The target is 6-carboxy-5,6,7,8-tetrahydropterin synthase from Myxococcota, and the binder is a small single-chain protein of 73 residues.

Target sequence: MARAVFTVSEEVRFCYGHRLLDYVGRCARIHGHNARVELVLGAETLDRRGFVMDFGDLEEVARRFIDDTLDHRLLLRRDDPVIPSLTAAGEVFVALDENPTAEFLARFIFEALTARAIPLKAVRFWETETSVATYEP

Starting binder sequence: GTIDEDATATLELDGKTITVTGADYKSIDASDILNKQEFESDEDKVKLLMFLLDFSFKNYKGYEFYFKLELKN

Predicted complex (target, then binder):
């Protein structure tokens, strides 16, 4: 019988604007989302306090990262042709290596929070009320 | 999703005062606001675009909002 794995989850909400390059459709124009992100943590054993991770610590690290990098930001692929105009206007935006899709952002968040010592098992990113992208390596 | 129709914000740009309200976002589409403005520079156009995006961030409730921001070519 497989060994049990403890999991806990935390939800983070934020908003952002973006568009997708090399795309035909509505998402090729700049538009915005109120995102819902579920952070799923896992561990085979609990710490001395009986936690996978303290929820307060998890929320603080995740919220700070989201606030510093993604929340209320325009997210663009690094080669977006609008960037020269934004730069010339002194506007702030976030340049990313790939189209800022739900799939990419789920991985981006996973990797960033893992680097901050969060024991992530998965990130789930809601693109709409019912559509979710999951990154679980 | 919903937006507070009475929400309002003002931008001063190129000697113009631009006021937007939640009522302007009936379909969460600000193309009419952008098209009404006669800015000649791309810099002013993207400033208006960022202002409208920020207004939407602050005032739209729901999971997803479509705020079509048309960029000039």
């Amino acid at each position: 019988m497989a060994r049990a794995v403890f999991t806990v989850s935390e939800e983070v909400r934020f908003c952002y604007g973006h568009r997708l390059l090399d795309y035909v459709g509505r998402c090729a124009r700049i538009h915005g989302h109120n995102a819902r992100v579920e952070l799923v943590l896992g561990a085979e054993t609990l710490d001395r306090r009986g936690f996978v991770m303290d929820f307060g610590d998890l929320e603080e690290v995740a919220r700070r990262f989201i606030d510093d990098t993604l929340d209320h930001r325009l997210l663009l692929r690094r080669d977006d042709p609008v960037i020269p105009s934004l730069t010339a206007a002194g506007e702030v935006f976030v340049a990313l290596d790939e189209n800022p899709t739900a799939e990419f952002l789920a991985r981006f968040i996973f990797e960033a929070l893992t680097a901050r010592a969060i024991p992530l098992k998965a990130v789930r990113f809601w693109e709409t009320e019912t559509s979710v992208a999951t990154y679980e390596p | 999703g919903t937006i507070d129709e009475d929400a309002t914000a003002t931008l001063e740009l190129d000697g113009k005062t631009i006021t937007v309200t939640g009522a302007d976002y009936k379909s969460i589409d600000a193309s009419d606001i952008l098209n009404k403005q006669e800015f000649e520079s791309d810099e002013d156009k993207v400033k208006l675009l960022m202002f409208l995006l920020d207004f939407s961030f602050k005032n739209y409730k729901g999971y997803e909002f479509y705020f079509k921001l048309e960029l000039k070519n």

Every structure and every outcome below is computed, and nothing here has been measured at the bench.

The first step takes the starting design as the template and makes the edit F65K. F65 sits on the binder's third strand, where its ring lies against G32 on a strand of the target. F65K in the binder is predicted to weaken binding to the target, and by a large margin, so the template stays as it is. The model offers no trustworthy placement for the edited complex, which leaves no new contacts to read. A likely reason is that lysine swaps a flat, nonpolar ring for a flexible charged chain, a poor match for a surface that had been covered by an aromatic.

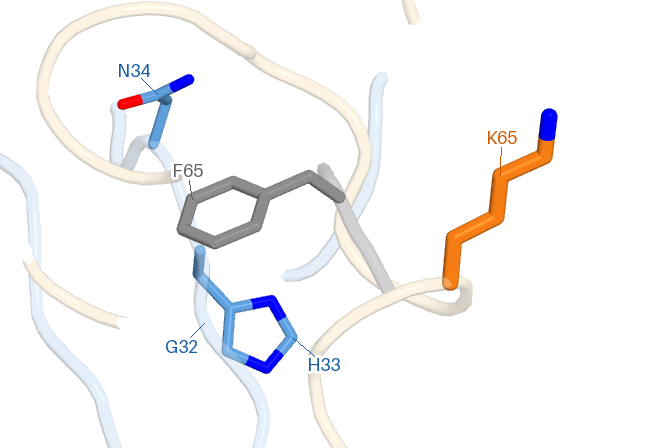
F65K, with the variant laid onto the earlier design's pose and the old side chain in gray, the new one in orange and the target's G32, H33 and N34 in blue. The close-ups each come from a single predicted structure, whose polar contacts are dashed; the text goes by what most predictions agree on, which may be fewer bonds.

The next step is K47H, on the binder's second helix. In the template, K47 rests its side chain against A89, on a target helix. Note: K47H is expected to leave the strength of the complex about where it was, and the edit is not carried forward. The modelled H47 still touches A89, and its side chain now hydrogen-bonds to the backbone of A89 and to the target's E91, which it also packs against. On paper that is a richer set of contacts, yet no predicted gain comes with it. The contacts don't say what offsets them, a useful reminder that counting hydrogen bonds is not the same as predicting affinity.

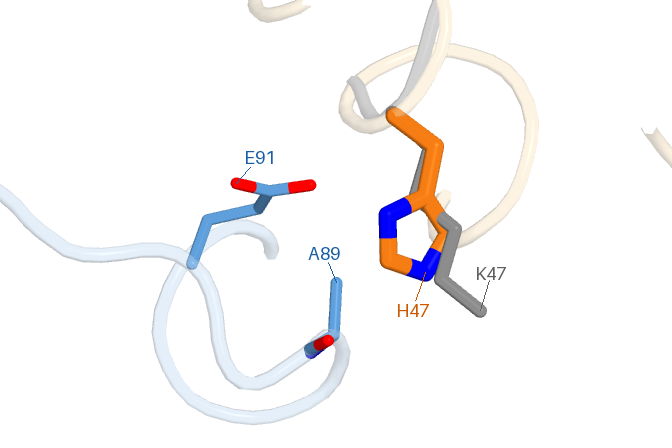
K47H beside the target's A89 and E91.

Now E64R, on the third strand, next door to F65. E64 makes only marginal contact with the target's H33 and T128, so this edit reverses a charge at the fringe of the interface. Binding of the target by this binder after E64R is predicted to remain comparable, and the template is kept. R64 lies against H33, and elsewhere the binder's L69 picks up a contact with V82. Against that, Y63 loses its backbone-to-backbone hydrogen bond with N34 and its packing on E129, and F65 no longer packs on G32. Gains and losses may roughly cancel.

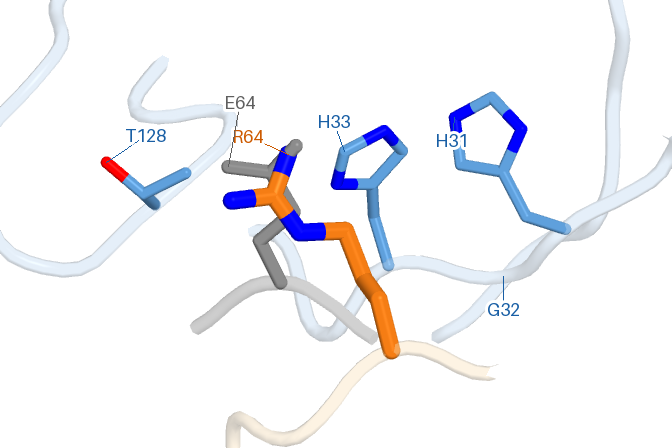
E64R, with the old binder laid onto the new pose, near the target's H31, G32, H33 and T128.

The step after that is L53W. L53 is on the second helix and packs its side chain on L74, a strand residue of the target. There is reason to expect that L53W makes binding to the target much weaker, so L53 stays in the template. Again the model settles on no reliable pose, and the new contacts cannot be described. Size is the plausible culprit: tryptophan is far bulkier than leucine, and this spot may not have room for it.

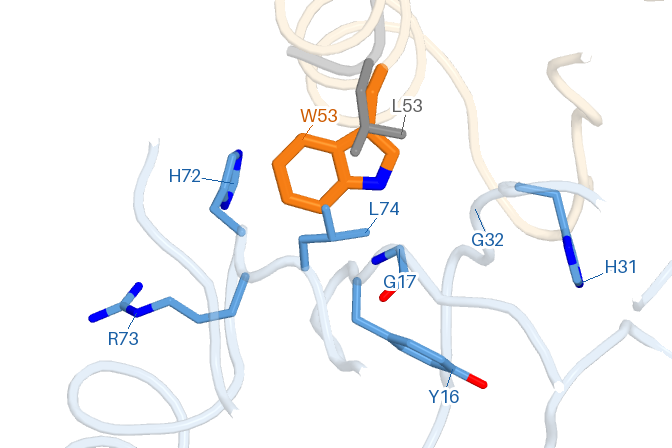
L53W among target residues including Y16, G17, H72 and L74.

F57H comes next, also on the second helix. F57 has broad contacts, reaching C15, Y16 and G17 on a target strand and H72 in a loop. F57H was evaluated computationally for its effect on binding to the target, and the call is unfavorable; the edit is dropped. H57 keeps its packing on C15 and Y16 and gains a side-chain hydrogen bond to the backbone of Y16, but the contacts with G17 and H72 are gone, and so is the packing of the binder's L71 on V82. Histidine is smaller and more polar than phenylalanine, so it probably covers this patch less well, and one hydrogen bond does not appear to make up for that.

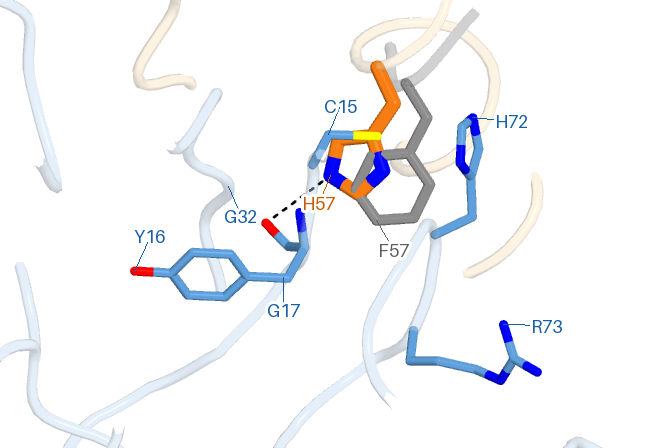
F57H near the target's C15, Y16, G17 and H72.

The following step returns to L53, this time with L53G. The template still has leucine here, packed on L74. L53G in the binder is predicted to weaken binding to the target, and the effect is large; leucine remains. No dependable pose comes out of the model here either. Glycine has no side chain to set against L74, and it also tends to loosen a helix, so either effect could contribute. Read with L53W, the result suggests a position that needs a nonpolar side chain of moderate size.

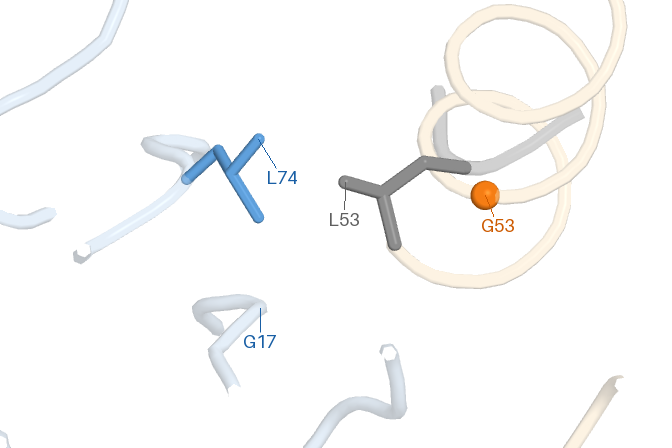
L53G beside the target's G17 and L74.

D42N is next, near the start of the second helix. D42 only grazes S85, on a target helix. Note: D42N is expected to strengthen the complex with the target, so the edit is accepted, and the template from here on is the starting design with N42. N42 grazes S85 just as D42 did, so the contacts don't explain the improvement. What plainly changes is charge: asparagine is nearly the same size as aspartate but neutral. That may matter, though the model doesn't show how.

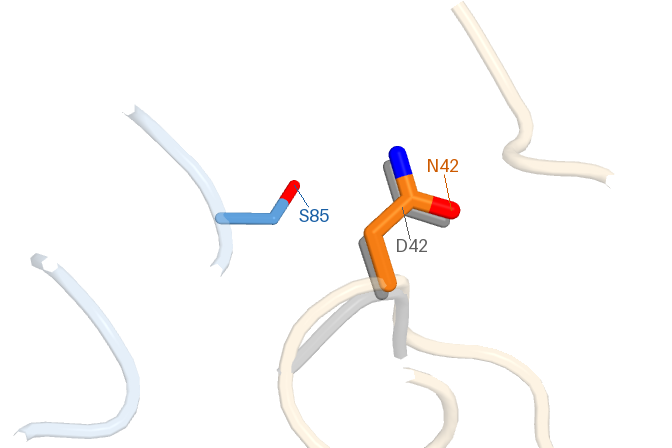
D42N beside the target's S85.

On this new template, the next step is V46T. V46 is on the second helix and packs on S85 and L86. Binding of the target by this binder after V46T is predicted to deteriorate badly, and valine is retained. T46 still packs on L86 but no longer on S85. Further away, S31 loses a hydrogen bond to the target's R29, and Y63 loses one to E129. Threonine has nearly the shape of valine but carries a hydroxyl, so the likely problem is a polar group placed where a nonpolar one had been packing.

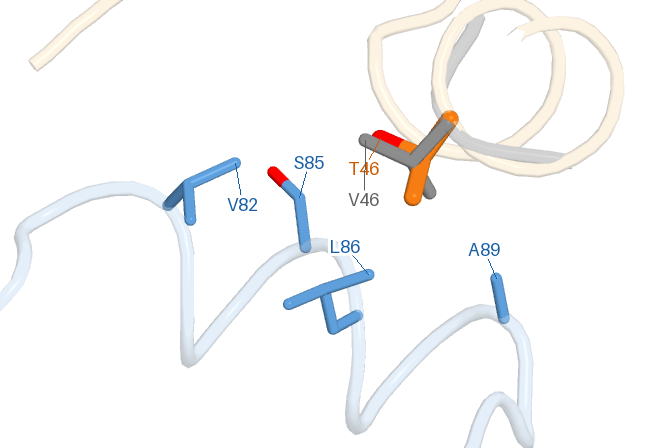
V46T near the target's V82, S85, L86 and A89.

The step after it revisits the third strand with F65Y. F65 packs on G32 and also pairs with it through a backbone-to-backbone hydrogen bond. There is reason to expect that F65Y makes binding to the target stronger, and the edit is carried forward: the template now holds both N42 and Y65. Y65 keeps the same packing and the same backbone pairing, so the contact list shows no new interaction to credit. Tyrosine preserves the aromatic ring that lysine gave up at this position and adds a hydroxyl; whatever the hydroxyl contributes, the contacts don't reveal it.

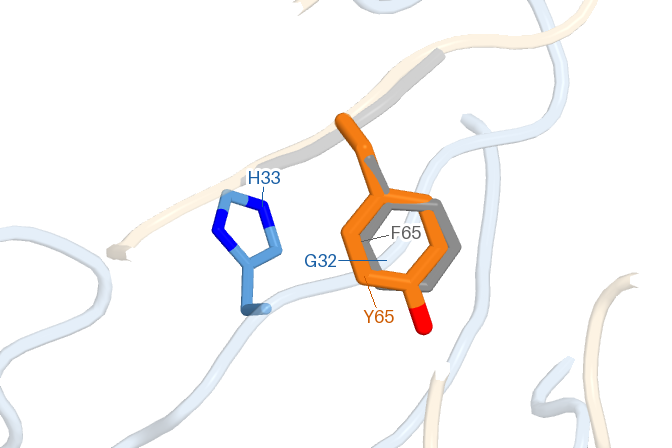
F65Y near the target's G32 and H33.

D54R follows, on the second helix. D54 has no steady contact with the target. D54R was evaluated computationally for its effect on binding to the target, and the call is strongly unfavorable, so D54 stays. This is a surprise if one looks only at the edited residue, because R54 forms a salt bridge with the target's E91, and L53 gains packing on G17. The one listed loss is the hydrogen bond from S31 to R29, which hardly seems enough to account for so large a drop. The contacts leave this result mostly unexplained.

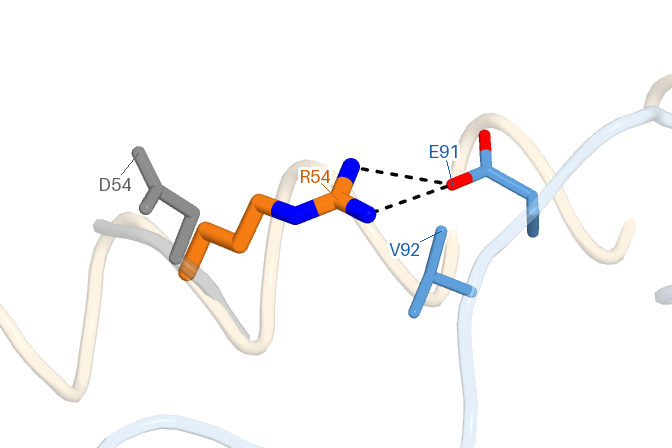
D54R beside the target's E91 and V92.

Next is Y66W, on the third strand. Y66 packs on R26, in a target helix, and on H31, in a strand. Y66W in the binder is predicted to weaken binding to the target, and the template keeps its tyrosine. W66 holds both of those contacts and adds C27, so more of the target is touched, not less. Tryptophan is larger and lacks tyrosine's hydroxyl; one or both of these differences may be what costs it.

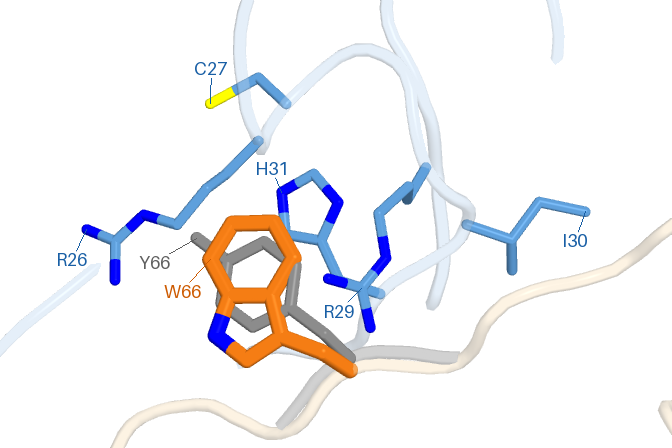
Y66W near the target's R26, C27 and H31.

S56L is another edit on the second helix. S56 makes no steady contact with the target. Note: S56L is expected to weaken the complex with the target, and serine is kept. L56 makes no steady contact either, so the interface offers no explanation. The change from small and polar to larger and nonpolar might act within the binder itself, but that is only a guess.

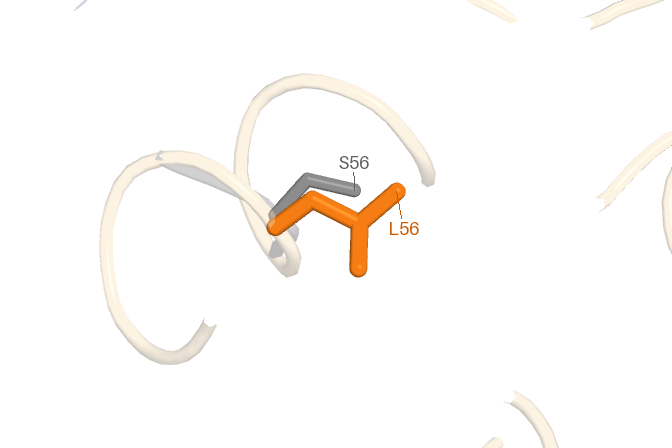
S56L, where no target residue lies close enough to be drawn.

The next step goes back to position 42, with N42S. The template's N42 only grazes S85. Binding of the target by this binder after N42S is predicted to deteriorate, so asparagine stays. S42 grazes S85 in the same way. Both side chains are neutral and polar, so simply lacking a charge does not make them equivalent here. Serine is shorter and has no amide, which may be the difference, although the contacts don't show it.

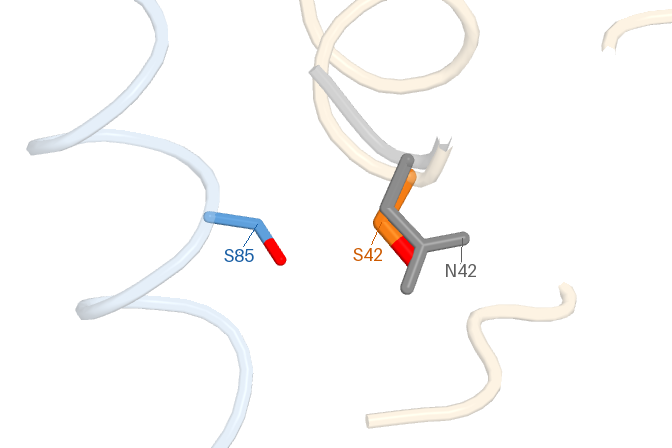
N42S beside the target's S85.

L49W comes next, on the second helix. L49 packs on I30, in a target loop. There is reason to expect that L49W makes binding to the target much weaker, and the edit is not kept. W49 touches I30, L74 and L86; V46 gains A89, L53 gains I30 and E64 gains H33. In exchange, D29 loses a salt bridge with the target's R29, S31 loses its hydrogen bond to the same arginine, and M50 no longer packs on L74. The bulky ring probably forces its neighbors to rearrange, at the expense of the polar contacts around R29.

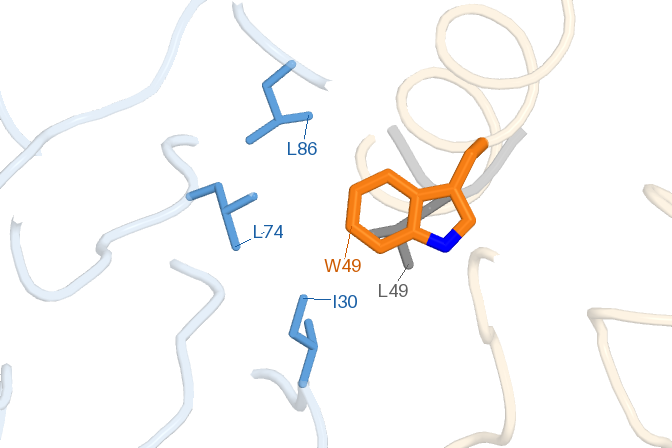
L49W near the target's I30, L74 and L86.

V46I then returns to the valine that packs on S85 and L86. V46I was evaluated computationally for its effect on binding to the target, and the call is neutral; valine stays in the template. I46 keeps both contacts and adds A89, while Y66 gains a hydrogen bond to R26 and L71 loses its packing on V82. Isoleucine is valine with one more carbon, still nonpolar, which fits the idea that this spot tolerates a little extra bulk better than it tolerates a hydroxyl.

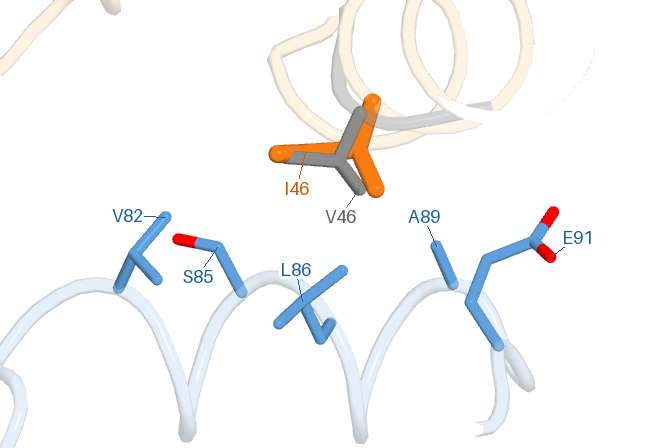
V46I near the target's S85, L86 and A89.

The last step is Y60F, in the loop that leads to the third strand. Y60 reaches the target through its backbone, which hydrogen-bonds to N34. Y60F in the binder is predicted to weaken binding to the target, and tyrosine is kept. F60 merely brushes N34. Y63 loses its own backbone pairing with N34 and its packing on T128, and S31 loses its hydrogen bond to R29, while L53 gains G17, E64 gains a hydrogen bond to H33 and Y66 gains packing on R29. Since phenylalanine has the same backbone, the missing hydroxyl probably acts indirectly, by letting the loop settle differently.

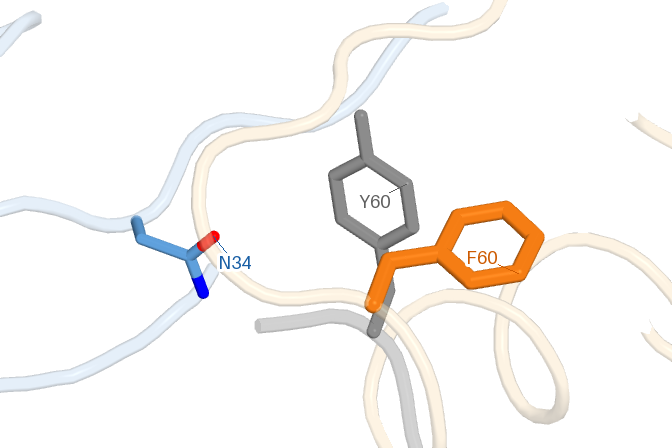
Y60F beside the target's N34.

The best design is therefore the starting binder with two edits, D42N and F65Y, and it is predicted to bind far better than the start.

Final binder sequence: GTIDEDATATLELDGKTITVTGADYKSIDASDILNKQEFESNEDKVKLLMFLLDFSFKNYKGYEYYFKLELKN

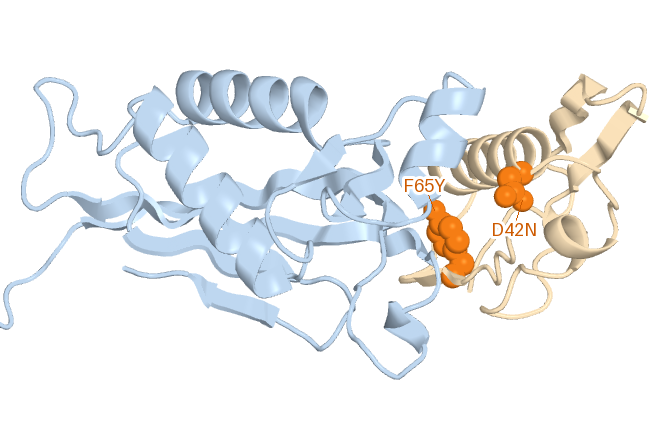
The whole final complex, with the target in pale blue, the binder in pale orange and the side chains that differ from the start as orange spheres.

What does this target want from a binder? The predictions favor a helix with a nonpolar face, set against the target's I30, L74, S85, L86 and A89. Position 53 calls for leucine rather than glycine or tryptophan, and position 49 also does better with leucine than with tryptophan. Position 46 wants a branched nonpolar side chain, valine or isoleucine, and not threonine. Position 57 favors the full phenylalanine ring over histidine. At 47, lysine and histidine look interchangeable.

On the strand, position 65 needs an aromatic, with tyrosine preferred to phenylalanine and lysine to be avoided, while 66 favors tyrosine over tryptophan. Position 64, at the edge, accepts either charge. In the loop, the backbone contacts with N34 seem worth protecting, and tyrosine at 60 appears to help hold them. The polar contacts of D29 and S31 with R29 vanish in several of the weaker predictions, but always alongside other changes, so their own worth remains open.

Some preferences come without a visible cause: asparagine at 42 over aspartate or serine, aspartate at 54 over arginine, and serine at 56 over leucine. The broader caution is that extra contacts are not a goal in themselves. Tryptophan at 49 and 66 and arginine at 54 all add contacts, and all are predicted to bind less well.